# Reshaping a minibinder for an Aeromonas DUF3987 protein

The binder covers a mostly helical surface of the DUF3987 domain-containing protein from Aeromonas salmonicida, where nonpolar and aromatic side chains lie beside charged ones. All structures here are models, so every effect on binding is a prediction rather than a measurement.

Target sequence: MRTCLTLSPEAAAKWHTEYNRIELMCGQTGSLREYRDYASKQLEHVARIAGVLEAFVTGNVVISEHTMHAAIQLASYYLDSFIHLMADDTLPEEMEDELELEKWLHKNHCRFNFKSIPKNYIRQHGPNRLRNSQRLTRTLERLQMKGKVQVYKTGKTWHVHISHNNGIVPGI

Starting binder, 76 residues: MTPEELFYESAKNLKKYSSTEDEFQDAVAIISAFILFIKMGNKEGFEALKEKVKTEFSGELLEVIESFAERLEELQ

Computed backbone of the complex, before any changes:
């Protein structure tokens, strides 16, 4: 299934913004620094998703801003899976930590009336692999960079909130 | 099983059974589109895509794609 895609000007702008974001993540201090060669493949993947969706929604091969937005949101949620598979690499420990933490957060947010969860509570009662302050902090930072959580200070304590939908229903 | 775990498992098999990088990327885009149709509540799009993949893919690759769509629906 190979198609020749065109982007509306607004979709192209969103695509270029996402390209720049991924390029920054691939920089020397970025979370994807070991995967610089795959940044263009992520953006090509985004365009493929948008093309499939647009063809079935509108029957067009001109990708709209709304379709591009949806594709970017989905691709961001599965970024690590896609890039590691393209690199023919095993799932990194950091991604396993992220998956475990995200799963735990979704299971446990009702205990806190669907509000924020204190970071110290997560360190004490969360996934065993994350009952280390440094490892938990790094994992939360990675989830925040992907738009999956927000970490903030309330008074003297740190809290974690599961991010709301960013235009597509996220966090299945 | 979470949808993220299902996606990764399926994508690994898509990589295994794809002959080219383009074929792999196309197949991954297809299972991604299934996820989007489910999230949008677009059942017509979901079913139309299920029919179209039968003409675009074959063999083990098609089996993985169809299994993904079925298992994704079961997670709902």
């Amino acid at each position: 299934m190979r198609t020749c895609l065109t982007l509306s000007p607004e979709a192209a702008a969103k695509w270029h913004t996402e390209y720049n974001r991924i390029e920054l993540m691939c920089g020397q201090t970025g979370s994807l620094r070991e995967y610089r060669d795959y940044a263009s493949k992520q953006l090509e993947h985004v365009a493929r998703i948008a093309g499939v969706l647009e063809a079935f929604v509108t029957g067009n091969v001109v990708i709209s801003e709304h379709t591009m937005h949806a594709a970017i949101q989905l691709a961001s949620y599965y970024l690590d899976s896609f890039i590691h598979l393209m690199a023919d690499d095993t799932l990194p420990e950091e991604m396993e930590d992220e998956l475990e933490l995200e799963k735990w957060l979704h299971k446990n947010h009702c205990r806190f009336n669907f509000k924020s969860i204190p970071k110290n509570y997560i360190r004490q009662h969360g996934p065993n692999r994350l009952r280390n302050s440094q490892r938990l902090t790094r994992t939360l930072e990675r989830l925040q960079m992907k738009g999956k959580v927000q970490v903030y200070k309330t008074g003297k304590t740190w809290h974690v909130h599961i991010s709301h939908n960013n235009g597509i229903v996220p966090g299945i | 099983m979470t949808p993220e775990e299902l996606f990764y498992e399926s994508a690994k098999n898509l990589k295994k059974y794809s002959s080219t990088e383009d074929e792999f990327q196309d197949a991954v885009a297809i299972i991604s589109a299934f996820i989007l149709f489910i999230k949008m509540g677009n059942k017509e799009g979901f079913e139309a895509l299920k029919e179209k993949v039968k003409t675009e893919f074959s063999g083990e690759l098609l089996e993985v794609i169809e299994s993904f769509a079925e298992r994704l629906e079961e997670l709902q």

Mutations are always in the binder. Each variant is built on the running best, initially the starting design, and compared with it.

## Pro3 to Val and Ile35 to Arg

Problem: Loop residue Pro3 grazes target Tyr78, while Ile35 in helix 2 rests against target Leu74 and Tyr78. Could Val3 and Arg35 boost predicted binding?

Solution: No, predicted binding falls. Val3 makes no steady contact. Arg35 hydrogen-bonds to Tyr78 but leaves Leu74, perhaps a poor trade for nonpolar packing.

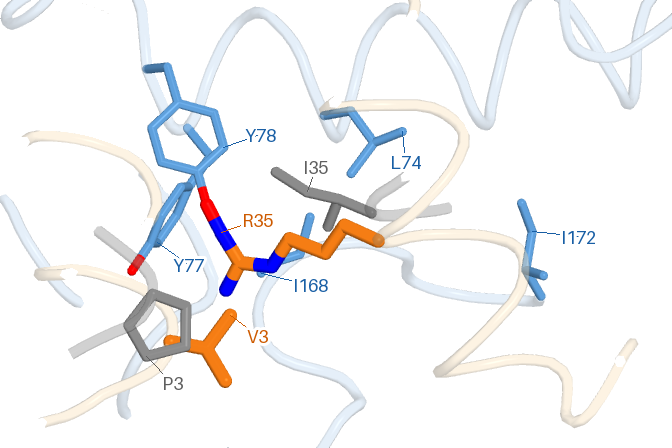
Ile35 to Arg and Pro3 to Val near target Leu74 and Tyr78, with old side chains gray, new ones orange and target residues blue. Each close-up shows one of several predicted models, with close polar atoms joined by dashes; the discussion ignores those that don't recur across predictions.

## Thr2 to Ser and Phe37 to Leu

Problem: Thr2 touches target Lys103, and Phe37 in helix 2 meets target Leu53 and Phe56. With Ser2 and Leu37, do we lose predicted affinity?

Solution: No, we gain predicted affinity, and this becomes the running best. Ser2 has no steady partner, and Leu37 keeps only Leu53. Shedding contacts does not explain the gain, and neither mutation can take sole credit.

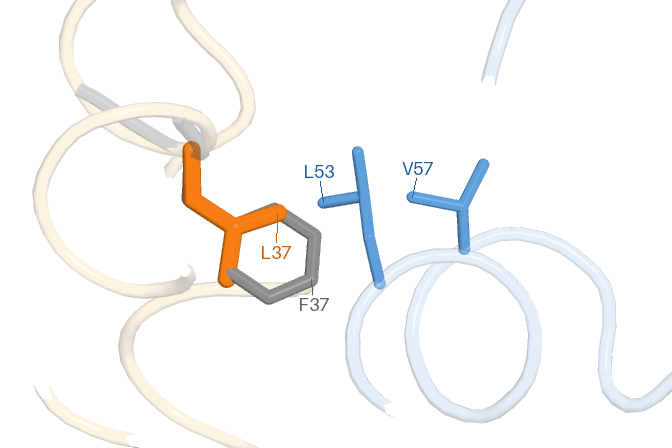
Phe37 to Leu beside target Leu53 and Val57.

## Lys15 to Ile and Ala29 to Leu

Problem: Lys15 in helix 1 forms a salt bridge with target Asp88. Ala29 in helix 2 sits against target Arg48 and Ile49. Are Ile15 and Leu29 a help, a hindrance, or neither?

Solution: A large predicted hindrance, with no reliable placement of the binder. Isoleucine cannot form the salt bridge, and leucine may crowd the alanine's space.

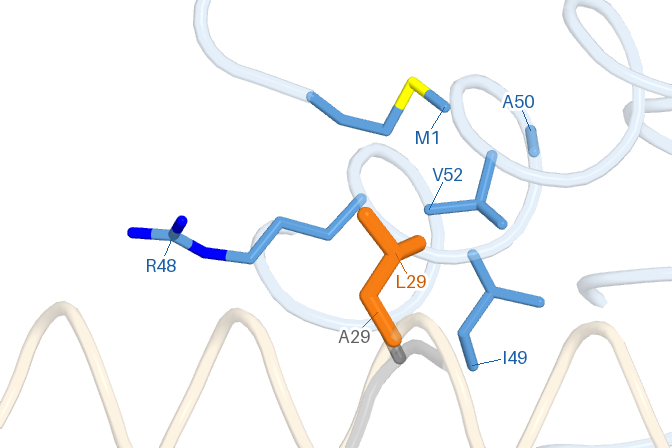
Ala29 to Leu, overlaid on the earlier pose, near target Arg48 and Ile49.

## Asp22 to Leu and Gly45 to Asn

Problem: Asp22 in helix 2 pairs with target Arg48, and Gly45 in helix 3 brushes target Phe56. Could Leu22 and Asn45 strengthen modelled binding?

Solution: No, they are predicted to weaken it greatly. Leu22 touches target Arg2, and Asn45 reaches target Phe56 and Val57. These contacts may not repay the lost salt bridge.

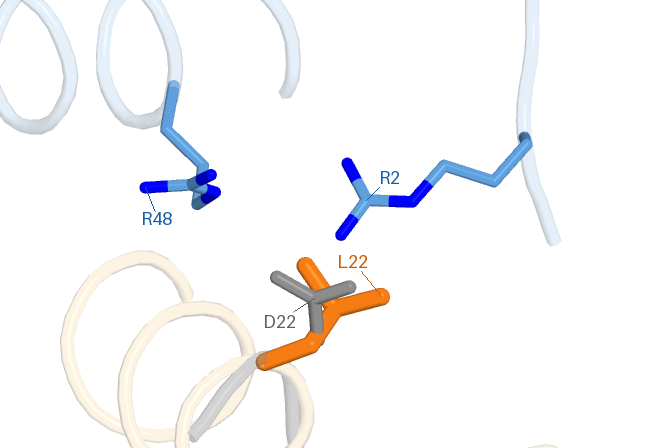
Asp22 to Leu near target Arg2 and Arg48.

## Ile30 to Val and Leu36 to His

Problem: In helix 2, Ile30 contacts target Val52, and Leu36 nestles among target Leu53, Ala70 and Leu74. Are Val30 and His36 expected to cost affinity?

Solution: Yes, predicted affinity falls. Val30 hardly reaches Val52, and His36 retains only Leu53. Both the shorter side chain and the more polar one seem to cover this greasy surface less well.

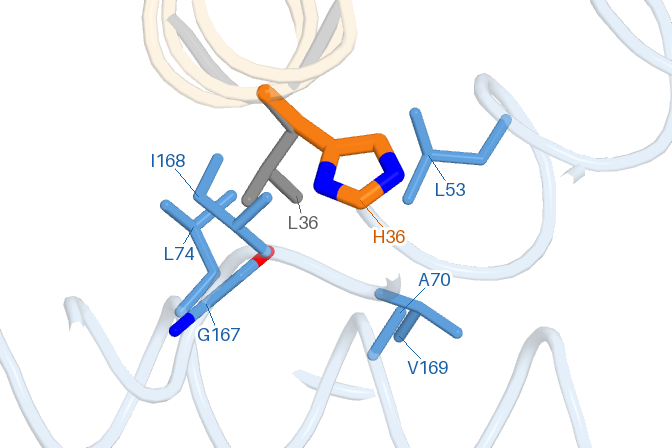
Leu36 to His among target Leu53, Ala70 and Leu74.

## Glu4 to Ser and Lys52 to Leu

Problem: Glu4 in helix 1 leans on target Tyr78, and Lys52 in helix 3 on target Phe56. What is your verdict on Ser4 and Leu52?

Solution: A hindrance, by prediction. Neither keeps a steady target contact, possibly because both lack the reach of the originals.

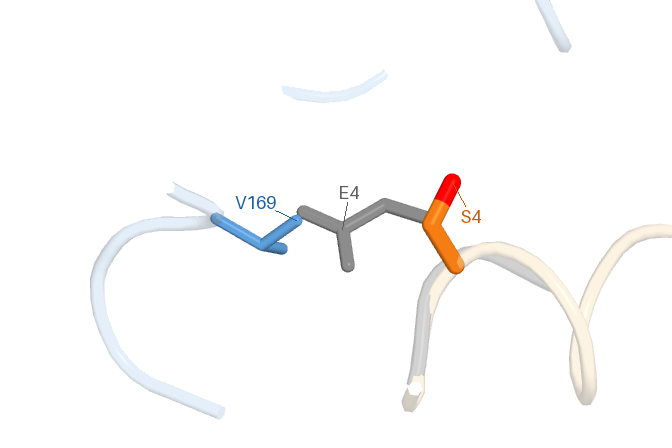
Glu4 to Ser, shown with target Val169.

## Leu49 to Asp

Problem: Leu49 in helix 3 lies against target Phe56. Could aspartate improve predicted binding?

Solution: No, predicted binding drops sharply. Asp49 still touches Phe56, but a carboxylate probably gives up water there without finding a compensating partner. A contact can survive while its chemistry worsens.

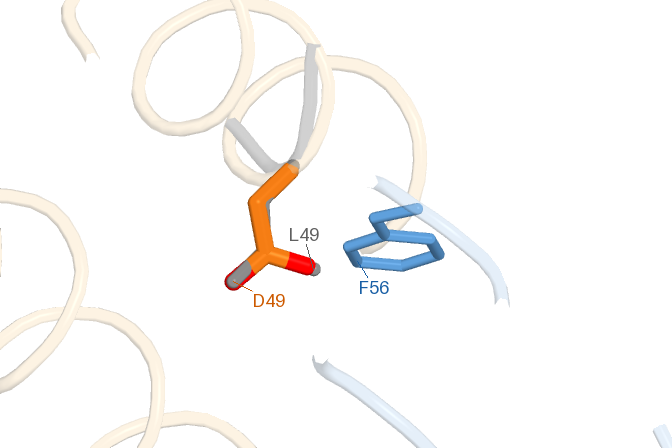
Leu49 to Asp beside target Phe56.

## Glu5 to Trp

Problem: In the running best, Glu5 in helix 1 has no steady target contact. If we make it tryptophan, do we lose computed affinity?

Solution: No, predicted affinity rises, giving a new running best. Trp5 lies against target Leu99, Glu102 and Lys103, and a backbone hydrogen bond links it to Glu102. Its broad ring probably covers the leucine and the hydrocarbon stems of the charged residues. Binder residues 1 to 3 also gain contacts.

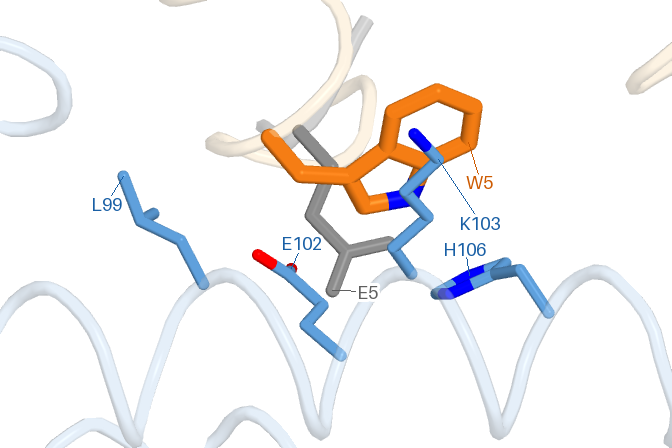
Glu5 to Trp beside target Leu99, Glu102, Lys103 and His106.

## Ala29 to Val and Leu37 to Val

Problem: Ala29 adjoins target Arg48 and Ile49, and Leu37 touches target Leu53. Do two valines help, hinder, or neither?

Solution: They are predicted to hinder greatly, leaving no trustworthy pose. Position 29 may again be crowded, though valine's shorter reach at 37 or its weak helix preference could also matter.

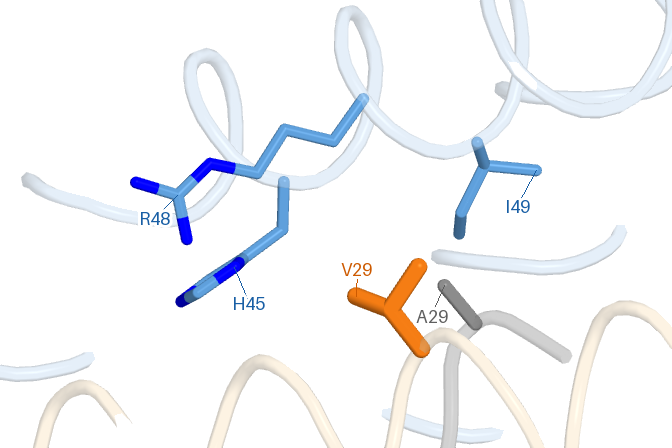
Ala29 to Val near target His45, Arg48 and Ile49.

## Leu37 to Phe

Problem: Leu37 contacts target Leu53. Could restoring the original phenylalanine boost predicted binding?

Solution: No, predicted binding falls greatly, and the binder's placement becomes uncertain. This lone mutation shows that the current design prefers leucine. The contacts do not reveal why, since the starting design accommodates phenylalanine.

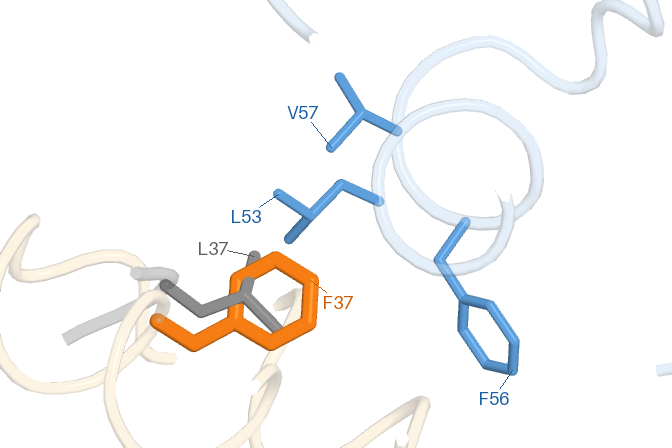
Leu37 to Phe near target Leu53, Phe56 and Val57.

## Leu37 to Tyr

Problem: Leu37 still rests against target Leu53. Would tyrosine cost modelled affinity?

Solution: Yes, predicted affinity falls. Tyr37 touches target Leu53 and Val57 and hydrogen-bonds to the Leu53 backbone, but binder residues 1 to 3 lose their earlier contacts. That hydrogen bond may explain why tyrosine does less harm than phenylalanine.

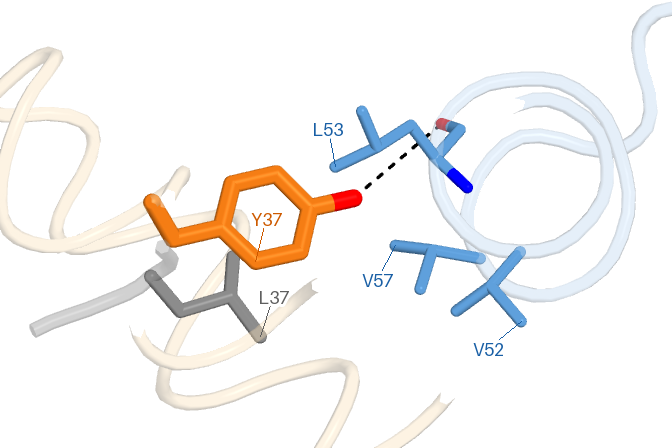
Leu37 to Tyr near target Val52, Leu53 and Val57.

## Trp5 to Gln and Leu37 to Phe

Problem: Trp5 covers target Leu99, Glu102 and Lys103, while Leu37 meets target Leu53. How would you judge Gln5 with Phe37?

Solution: A large hindrance to predicted binding. Phe37 reaches target Leu53, Phe56 and Val57, but Gln5 only skims Lys103. Losing the tryptophan probably hurts, although Phe37 alone is already costly.

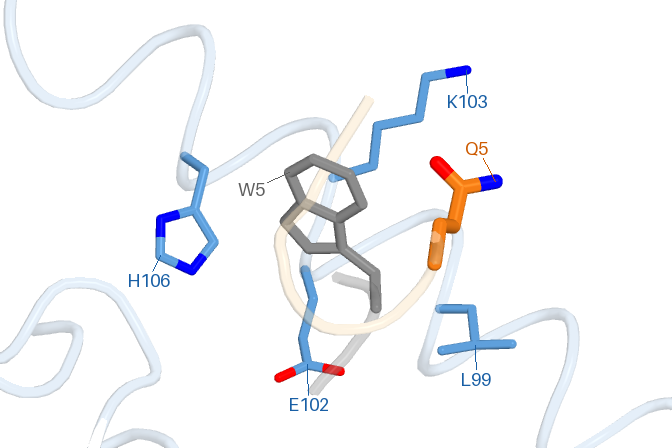
Trp5 to Gln near target Leu99, Glu102, Lys103 and His106.

## Gln25 to Met and Lys39 to Gln

Problem: In helix 2, Gln25 hydrogen-bonds to target Arg48 and touches target Met86, while Lys39 grazes target Gly167. Could Met25 and Gln39 boost predicted binding?

Solution: Yes, they are predicted to do so, and this becomes the running best. Met25 gives up the hydrogen bond but fits among target Lys41, Glu44, His45, Arg48 and Met86. Gln39 merely brushes target Ile168. The flexible methionine's wider packing is a plausible cause, though neither mutation is tried alone.

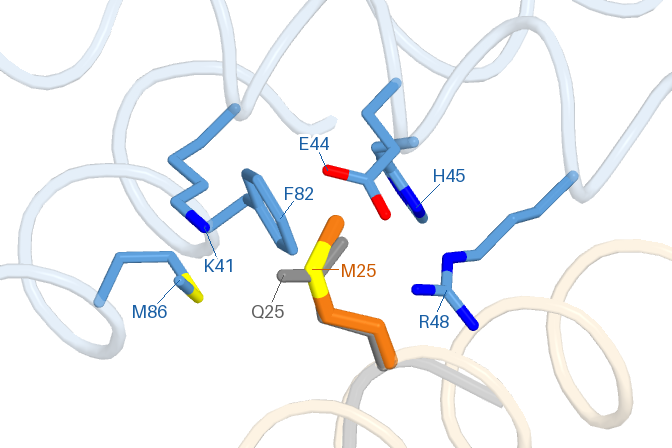
Gln25 to Met among target Lys41, Glu44, His45, Arg48 and Met86.

## Glu4 to Ile and Tyr8 to Pro

Problem: Glu4 now hydrogen-bonds to target Ser81 and pairs with target Lys148. Tyr8 in helix 1 contacts target Ser81, Leu85, Leu91 and Leu99. With Ile4 and Pro8, are we expected to lose affinity?

Solution: Yes, predicted affinity falls steeply. Ile4 moves to target Asn165 and Gly167, and Pro8 has no steady contact. Glutamate's polar bonds disappear, and proline may also distort the helix.

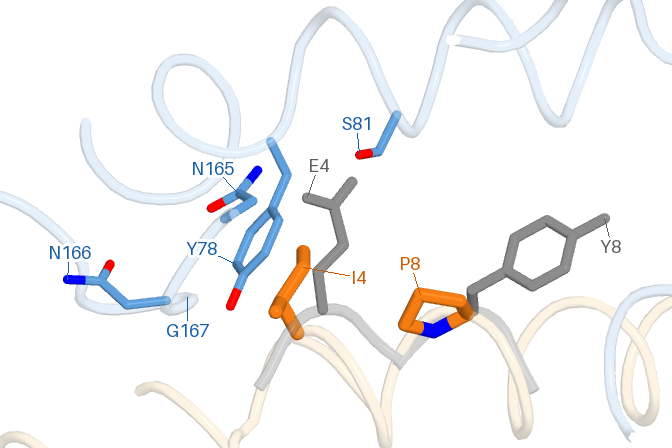
Glu4 to Ile and Tyr8 to Pro, with target Tyr78, Ser81, Asn165 and Gly167.

## Tyr8 to Arg and Met25 to Asn

Problem: Tyr8 lies among target Ser81, Leu85, Leu91 and Leu99, and Met25 spans target Lys41, Glu44, His45, Arg48 and Met86. Are Arg8 and Asn25 a help, a hindrance, or neither?

Solution: A predicted hindrance. Arg8 hydrogen-bonds to Ser81 but abandons Leu85 and Leu91, while Asn25 keeps only His45 and Arg48. Reduced nonpolar coverage at either site could be responsible.

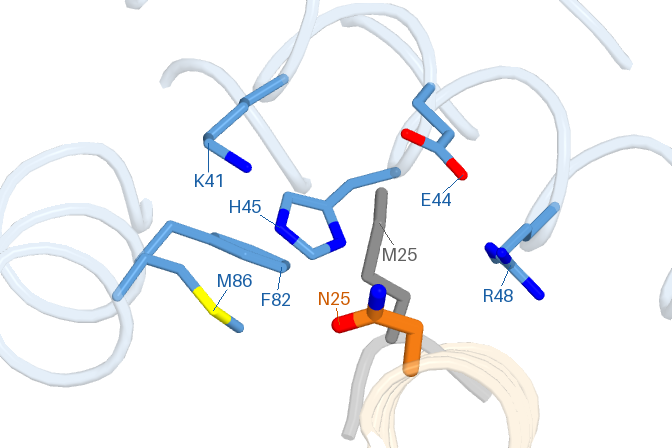
Met25 to Asn near target Lys41, His45, Arg48 and Met86.

## Ser2 to Arg and Lys15 to Val

Problem: Ser2 has a backbone hydrogen bond with target Tyr78. Lys15 pairs with target Asp88 and hydrogen-bonds to the backbone of target Leu85 and Met86. Could Arg2 and Val15 strengthen modelled binding?

Solution: No, predicted binding weakens greatly, and the pose shifts. Binder Arg2 grazes target Leu99, and Val15 only brushes target Phe82 and Leu85. Losing lysine's polar anchor may contribute.

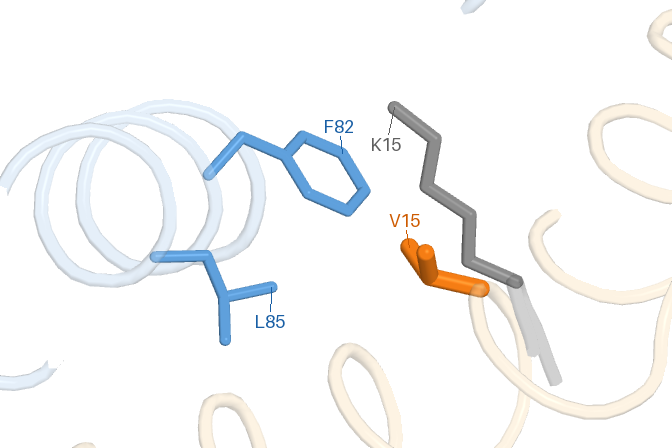
Lys15 to Val near target Phe82 and Leu85.

## What this target wants

The best design carries Thr2 to Ser, Glu5 to Trp, Gln25 to Met, Phe37 to Leu and Lys39 to Gln. It is predicted to bind far better than the start, with a confidently modelled interface.

Final binder: MSPEWLFYESAKNLKKYSSTEDEFMDAVAIISAFILLIQMGNKEGFEALKEKVKTEFSGELLEVIESFAERLEELQ

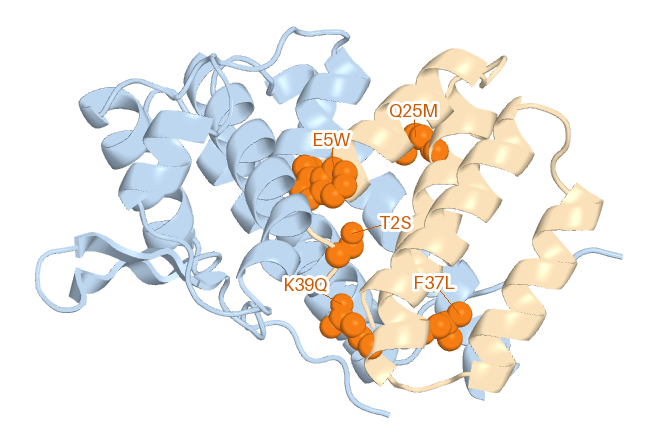
The final complex, with the target pale blue, the binder pale orange and changed side chains as orange spheres.

Single mutations give the clearest guidance. The predictions favor tryptophan at binder position 5 over target Leu99, Glu102 and Lys103, leucine at 37 against target Leu53, and nonpolar Leu49 against target Phe56.

Paired mutations give weaker evidence for the rest. The predictions favor aromatic Tyr8, flexible Met25, small Ala29, and nonpolar Ile30, Ile35 and Leu36 in the binder. They also favor keeping its charged anchors: Glu4 to target Lys148, Lys15 to target Asp88, and Asp22 to target Arg48.

They discourage aromatic rings at 37, extra bulk at 29, proline within helix 1, and charged or polar replacements for the nonpolar residues facing target Leu53, Phe56 and Leu74.